Designing a minibinder against a transglycosylase SLT domain

The target is a transglycosylase SLT domain-containing protein from leotiomyceta: MGWTHYSGPASAFPPMSTWKTFEQIFNANQSEMLQTGDTHEDVGRIWNAVEAAAKEIGVEERVIFCIIMQESTGNVGIGTTTDPGGKATGGLMQAEESPAFPGKHGLSQAQISAMVTAGTKHFKGNLKQLDDKDTASTIYRALRLYNSGKINESNLSDGEKATPSYVSDIANRLQGRTNKDKGRDEL

The starting design is a 66-residue minibinder: MKKEEKEKVIKKLEALAKELMELEEFLWSLEDAGDDGTAISLILWSRRHYKNALKWVDKLEKEIKQ

Backbone model:
């Protein structure tokens, strides 16, 4: 399975009919999460946290999880950085004001859930900035906003001084591709 | 800082972000990078830091316009 670079407007990105289920995507990424130093318990608690956040906030589980894989590879102990406002960006979804536990593994369900909830609320805010529709187009555009705070509607791979490949990478993850596929080559 | 000093700092931050983006790109070019925990950790580290450097650029640019 190859890694494809997508670019252009949201309509040039893969339709939702190509997306795998949350379970399929989660299972495909399990070994990579463990390689970050997560325990098996951490990985299971990520599943529970994604399910809970999806239900409580109204974002699809697979979208939440692909953001987690993009931002941290599921590393519950991922490091933080302090932005210009003095606020840490960290946690599984690298969200502003998220709790974070740098260098730590074997976290509680509450600690992991707090990181996932924080990031999911920010992403839901990005969906609401647009139209909050459960469509591939709105989700891809919200992903651009989540990463960069701005959108070039004609090219979602325009990074707006953030990560140019962010939306394209997540489109690959939604189709069931993993970091192993990216590291071997795109197509 | 004066306007001119902020402009110099912006150029340095942009250069740093470029080097970190290139580091991420290089790490992805390594055989089996997706299976190497150290490579993945460095990729994530590089991405976080160039993202933060660019946030500082944006903040400084806004201050210059005020």
């Amino acid at each position: 399975m190859g890694w494809t670079h997508y670019s252009g407007p949201a309509s040039a990105f893969p339709p939702m009919s190509t997306w795998k289920t949350f379970e399929q995507i989660f299972n495909a990424n399990q070994s990579e999460m463990l390689q970050t130093g997560d325990t098996h318990e951490d990985v299971g608690r990520i599943w529970n946290a994604v399910e809970a956040a999806a239900k409580e906030i109204g974002v699809e589980e697979r979208v939440i999880f692909c953001i987690i894989m993009q931002e941290s590879t599921g590393n519950v102990g991922i490091g933080t950085t302090t932005d210009p406002g003095g606020k840490a960006t960290g946690g599984l979804m690298q969200a502003e004001e998220s709790p974070a536990f740098p260098g730590k593994h074997g976290l509680s369900q509450a600690q992991i859930s707090a990181m996932v909830t924080a990031g999911t609320k920010h992403f839901k805010g990005n969906l609401k900035q647009l139209d909050d529709k459960d469509t591939a187009s709105t989700i891809y555009r919200a992903l651009r906003l989540y990463n960069s705070g701005k959108i070039n509607e004609s090219n979602l791979s325009d990074g707006e001084k953030a990560t140019p490949s962010y939306v394209s990478d997540i489109a690959n993850r939604l189709q069931g591709r993993t970091n192993k596929d990216k590291g071997r080559d795109e197509l | 800082m004066k306007k001119e000093e902020k402009e110099k700092v912006i150029k340095k931050l942009e250069a740093l972000a470029k080097e970190l983006m290139e580091l991420e790109e290089f790490l992805w070019s390594l055989e089996d990078a997706g299976d190497d925990g150290t490579a993945i950790s460095l990729i994530l580290w590089s991405r976080r830091h160039y993202k933060n450097a660019l946030k500082w650029v944006d903040k400084l640019e806004k201050e210059i316009k005020q």

The binder's second helix supplies most of the interface. It runs past target Q70, S72 and T73 toward the strand and loop residues from G79 to P84, and also meets target K161. Binder W28, in the first helix, and D35, in the connecting loop, lie against a helical stretch of the target carrying K180 and K182. Every structure and binding effect described here is predicted by computation, not measured. Each round mutates the baseline, meaning the best design so far.

Round 1 combines K18Q, D35E, N52E and K59Y for a predicted gain, and all four enter the baseline. Binder position 18, in the first helix, has no lasting target contact either way. E35 stays against target K180 but loses the salt bridge, E52 rests on target T82 without asparagine's hydrogen bond to the backbone, and Y59 takes over lysine's contact with target P84. Aromatic rings often sit well on proline, but no single mutation can be credited.

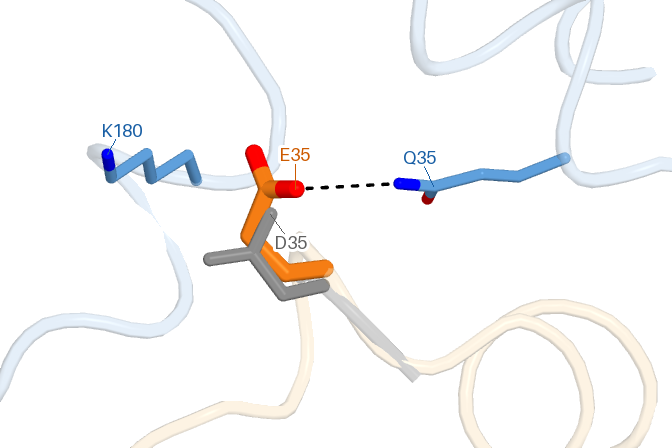
D35E is shown near target Q35 and K180, with the old side chain gray, the new one orange and target residues blue. The close-ups each come from a single predicted structure, whose polar contacts are dashed; the text counts only contacts that most of the models share.

Round 2 tries L44G, and the predicted loss is large. Leucine, in the second helix, lies against target S72, whereas the glycine variant cannot be placed reliably on the target. Glycine probably both removes packing surface and loosens the helix. L44 stays.

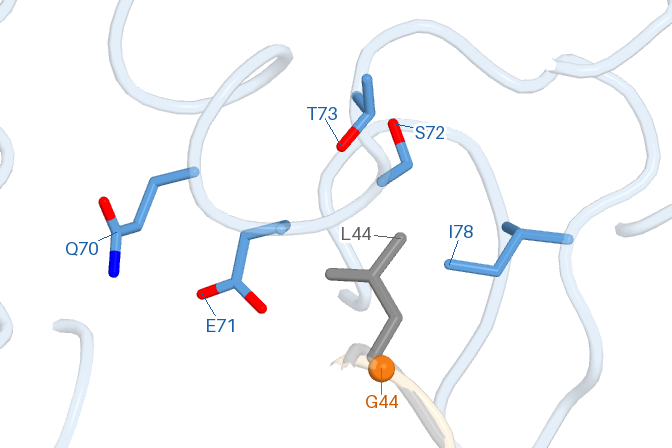
L44G is overlaid on the baseline pose near target Q70 to T73.

Round 3 brings E35D, I40L, L44F and E52H, together predicted to be strongly deleterious. In the baseline, I40 meets target T73 and N179, while L44 covers target S72. The variant has no dependable binding arrangement and is dropped. Reshaping these neighboring hydrophobic side chains may spoil a close fit, although the changes facing target K180 and T82 could also contribute.

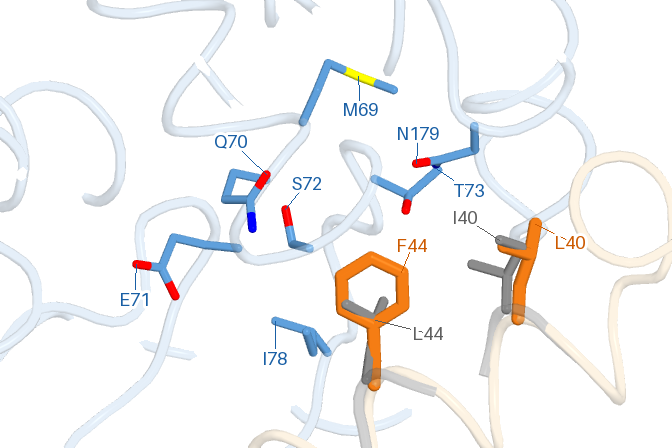
L44F and I40L appear with target S72, T73 and N179.

Round 4 pairs E35R with K55T and gives a predicted loss, so neither is kept. Binder position 35 still touches target K180, and position 55 still touches target D83 and P84. Charge offers a possible explanation: arginine puts a positive group beside a lysine, while threonine removes one beside an aspartate.

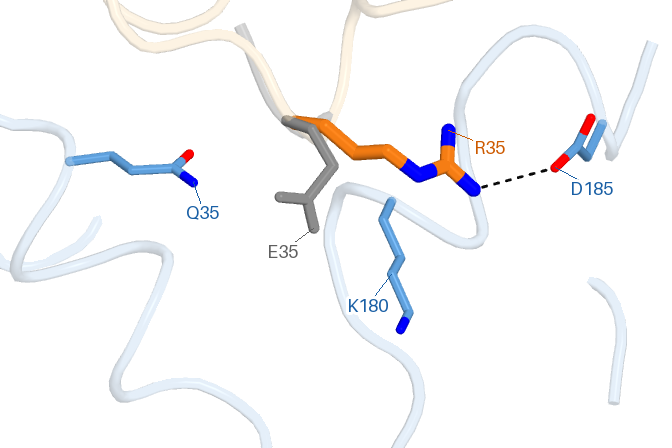
E35R is shown with target Q35, K180 and D185.

Round 5 makes L54F, a large predicted gain that joins the baseline. Both side chains reach from the second helix to target K161, but the ring may offer a broader surface to that lysine's hydrocarbon stem. Elsewhere, binder M21 now meets target P164, R48 meets target Q94, and E35 forms a backbone hydrogen bond with target Q35. These changes suggest that the whole binder settles differently.

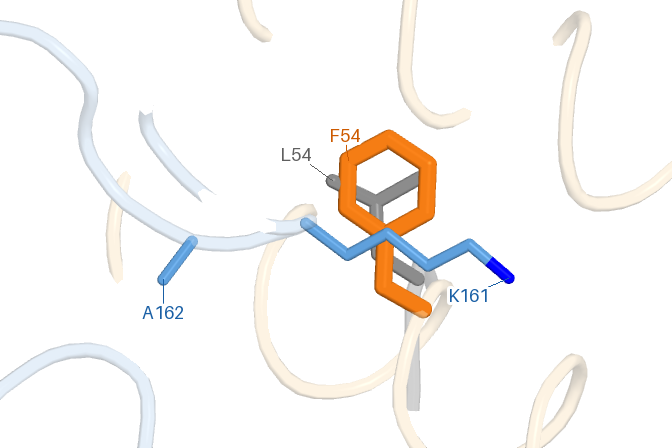
L54F appears beside target K161 and A162.

Round 6 introduces A53L, which is predicted to be beneficial and is carried forward. Neither residue at this second-helix position holds a contact with the target, and binder W28 loses its contact with target E186. The interface therefore does not explain the result; better packing within the binder is one possibility.

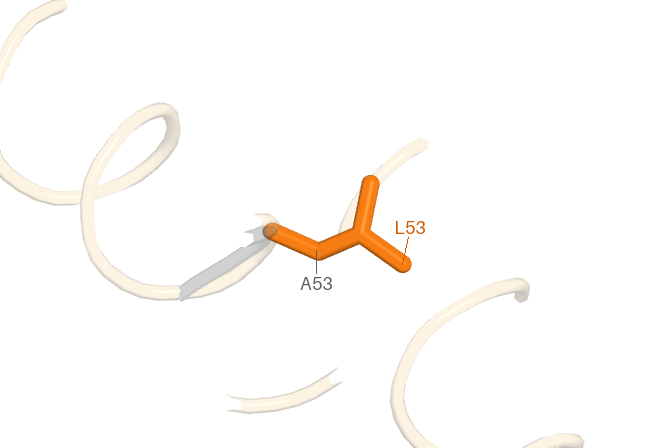
A53L is shown with no target residue close enough to draw.

Round 7 tests R47Q and produces a large predicted loss. Arginine, in the second helix, hydrogen-bonds to the backbone of target Q70 and forms a salt bridge with target D169, despite the nearby positive charges of target R173 and K182. Glutamine is shorter and uncharged, and no convincing complex emerges with it. Reach, charge or both may matter, and R47 remains.

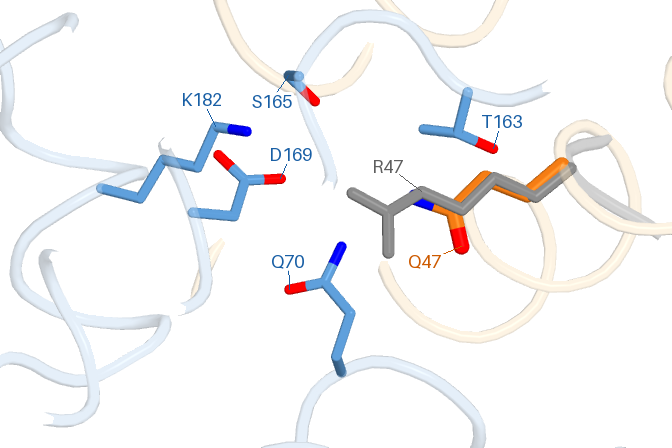
R47Q is overlaid on the baseline pose near target Q70, D169 and K182.

Round 8 joins E35W and Y50L, a pair predicted to be strongly deleterious and left behind. Tryptophan still lies against target K180 but cannot make the salt bridge that E35 now has with target R184. In the second helix, Y50 rests on target T163 and hydrogen-bonds to it, while leucine only grazes target A162. Both mutations trade a polar interaction for hydrophobic surface, and either could be responsible.

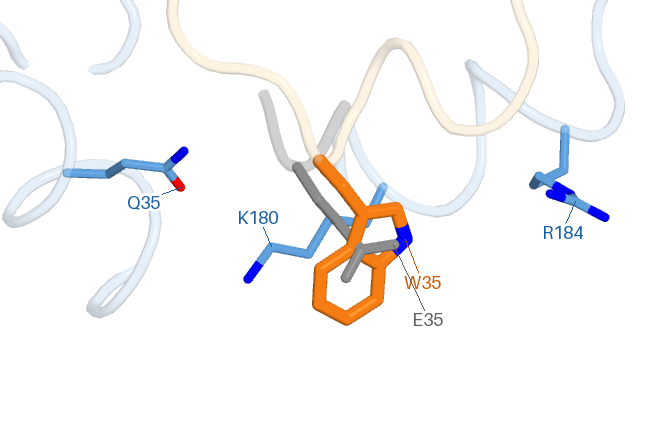
E35W appears with target Q35, K180 and R184.

Round 9 applies E7K and E52N, yielding a predicted gain and a new baseline. Binder position 7, in the first helix, has no regular target partner. The restored N52 keeps the contact with target T81 and recovers the hydrogen bond to the T82 backbone; its amide can donate such a bond, unlike a carboxylate. Binder R48 picks up target I78, and K55 gains contact with target P84 and a hydrogen bond to T89, though Y50 lies less closely against target T163. N52 is a plausible cause, but it is not tested alone.

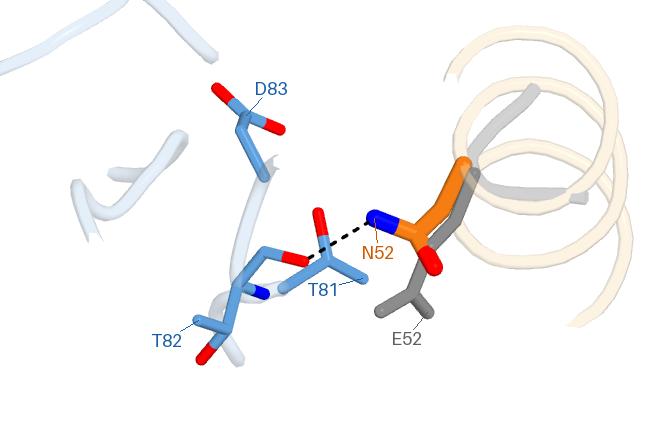
E52N is shown beside target T81, T82 and D83.

Round 10 substitutes R47K, which is predicted to be neutral, so the baseline keeps arginine. Lysine preserves the hydrogen bond to the target Q70 backbone. It gives up the salt bridge with target D169 but also avoids the close approach to R173 and K182, and those effects may cancel.

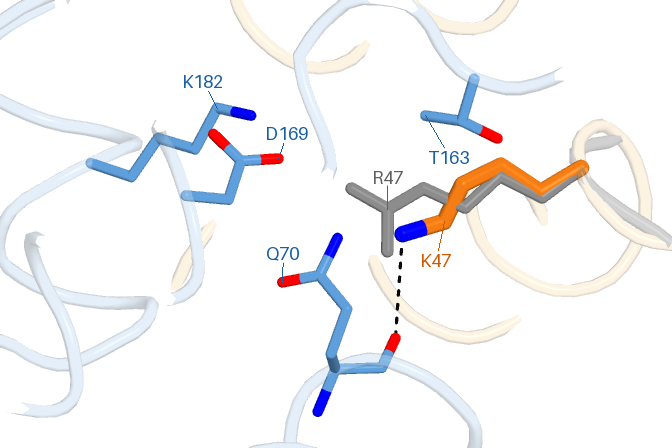
R47K appears with target Q70, D169 and K182.

In round 11, D32Q and W56L bring a large predicted loss and are discarded. Loop residue D32 forms a salt bridge with target R184, and second-helix W56 covers target D83 and P84. The variant's position on the target is uncertain. Losing the charge, the broad ring or both could account for this.

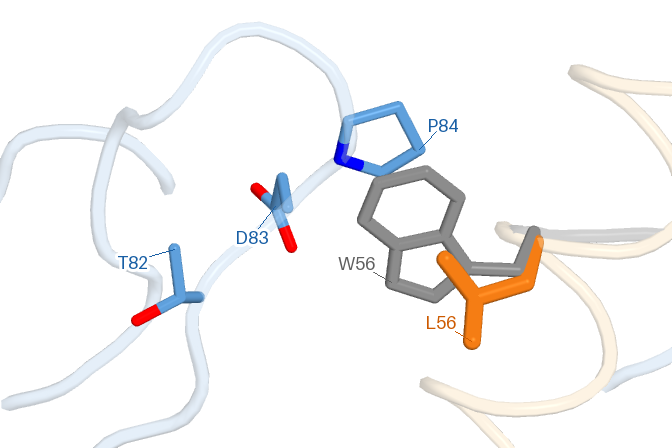
W56L is overlaid on the baseline pose near target T82, D83 and P84.

Round 12 combines D32G, N52Q, K55L and D58N; the set is predicted to be deleterious and is not adopted. Q52 preserves asparagine's contacts, but the other mutations remove salt bridges to target R184, D83 and K161, respectively. L55 also loses the hydrogen bond to target T89, while N58 holds K161 through a hydrogen bond. Binder E35 switches its salt bridge from target R184 to K180, and R48 leaves target I78. Poorer charge pairing is a reasonable inference for the group.

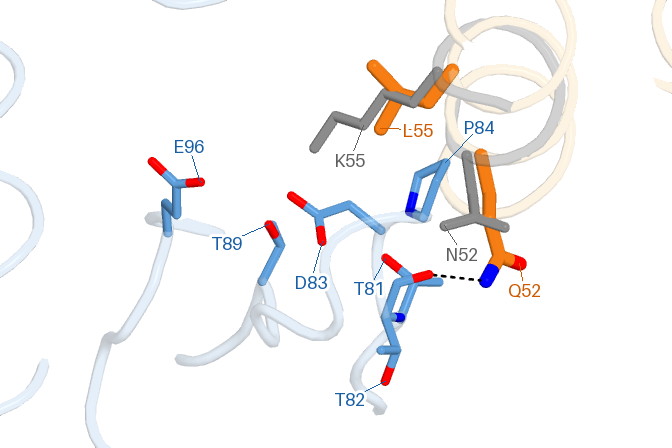
K55L and N52Q are shown with target T81 to P84 and T89.

Round 13 makes R47S, with a predicted loss that leaves the baseline unchanged. Serine only brushes target T163 and lacks the bonds to target Q70 and D169. A new hydrogen bond from binder W56 to the target T82 backbone apparently does not compensate. Position 47 seems to prefer a long, positive side chain, though the contacts do not explain why serine fares less badly than glutamine.

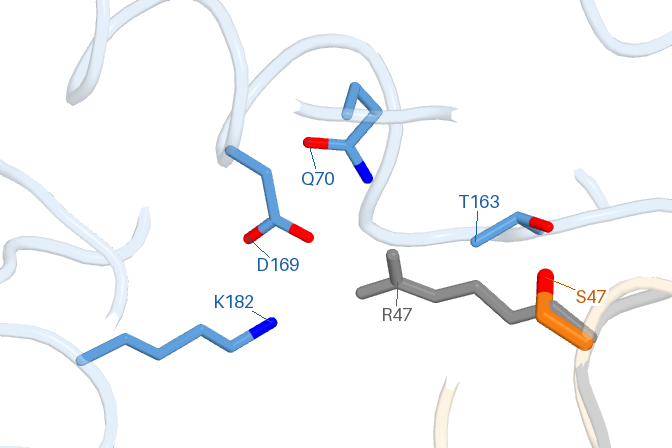
R47S appears with target Q70, T163 and D169.

Round 14 tries R48A with V57T, both in the second helix, and the predicted effect is neutral. Arginine lies across target I78, G79 and Q94, whereas alanine just skims T81 and Q94. Binder position 57 hardly reaches target K161 either way, and Y50 settles back against target T163. The R48 contacts appear dispensable in this combination, but neither mutation is retained.

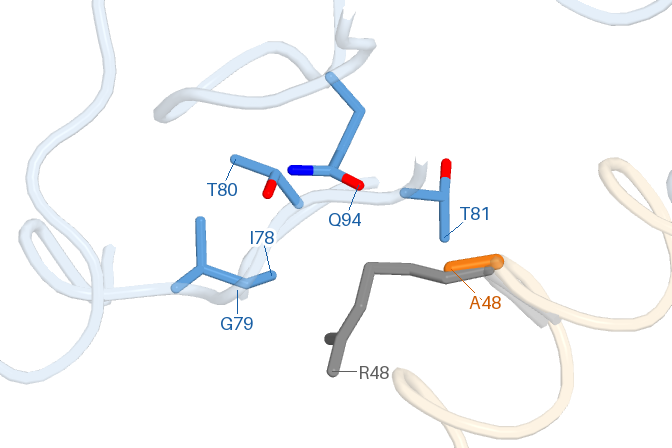
R48A is shown near target I78, G79, T81 and Q94.

Round 15 tests F54W and gives essentially no predicted change. Tryptophan lies against target K161 as phenylalanine does, suggesting that the smaller ring already supplies the useful surface. F54 stays.

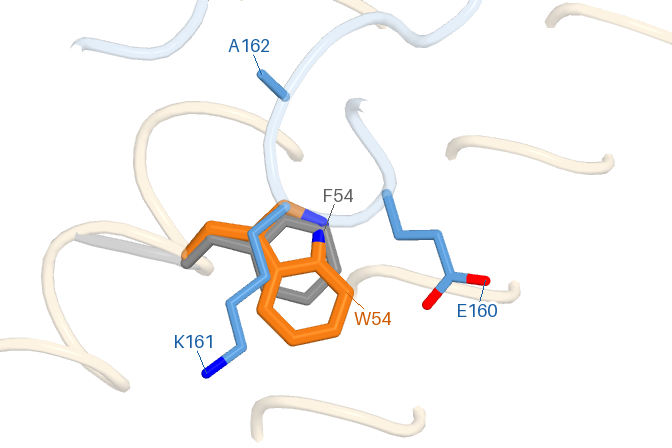
F54W appears beside target E160, K161 and A162.

The best design is the baseline from round 9, a large predicted gain over the start with a confidently modelled interface. It carries E7K, K18Q, D35E, A53L, L54F and K59Y: MKKEEKKKVIKKLEALAQELMELEEFLWSLEDAGEDGTAISLILWSRRHYKNLFKWVDYLEKEIKQ

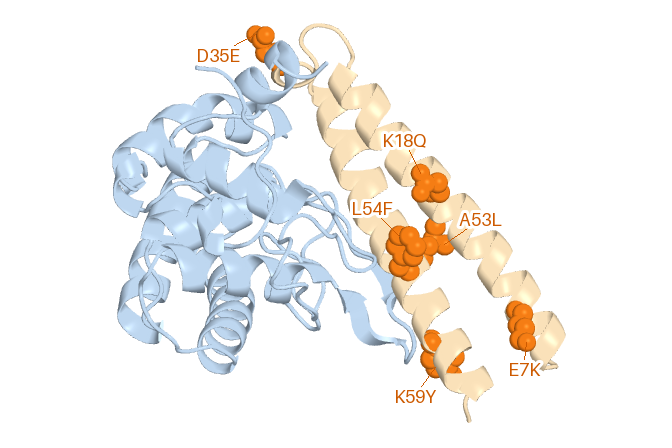
The final complex shows the target in pale blue, the binder in pale orange and side chains that differ from the start as orange spheres.

For this target, the predictions favor an aromatic ring at binder position 54 against target K161, and arginine or lysine at 47 reaching the target Q70 backbone. They also favor leucine at 44 against target S72, and leucine at 53 despite its lack of a direct contact. Single mutations support each of these choices.

Grouped mutations give more tentative support to acidic residues at binder positions 32, 35 and 58, facing target R184, K180 and K161. They likewise point to tyrosine at 50 for target T163, an amide at 52 for the target T82 backbone, lysine at 55 for target D83 and T89, and aromatic rings at 56 and 59 around target P84. The predictions argue against glycine at 44, shorter uncharged side chains at 47, and combinations that strip away several charge pairs or hydrogen bonds at once.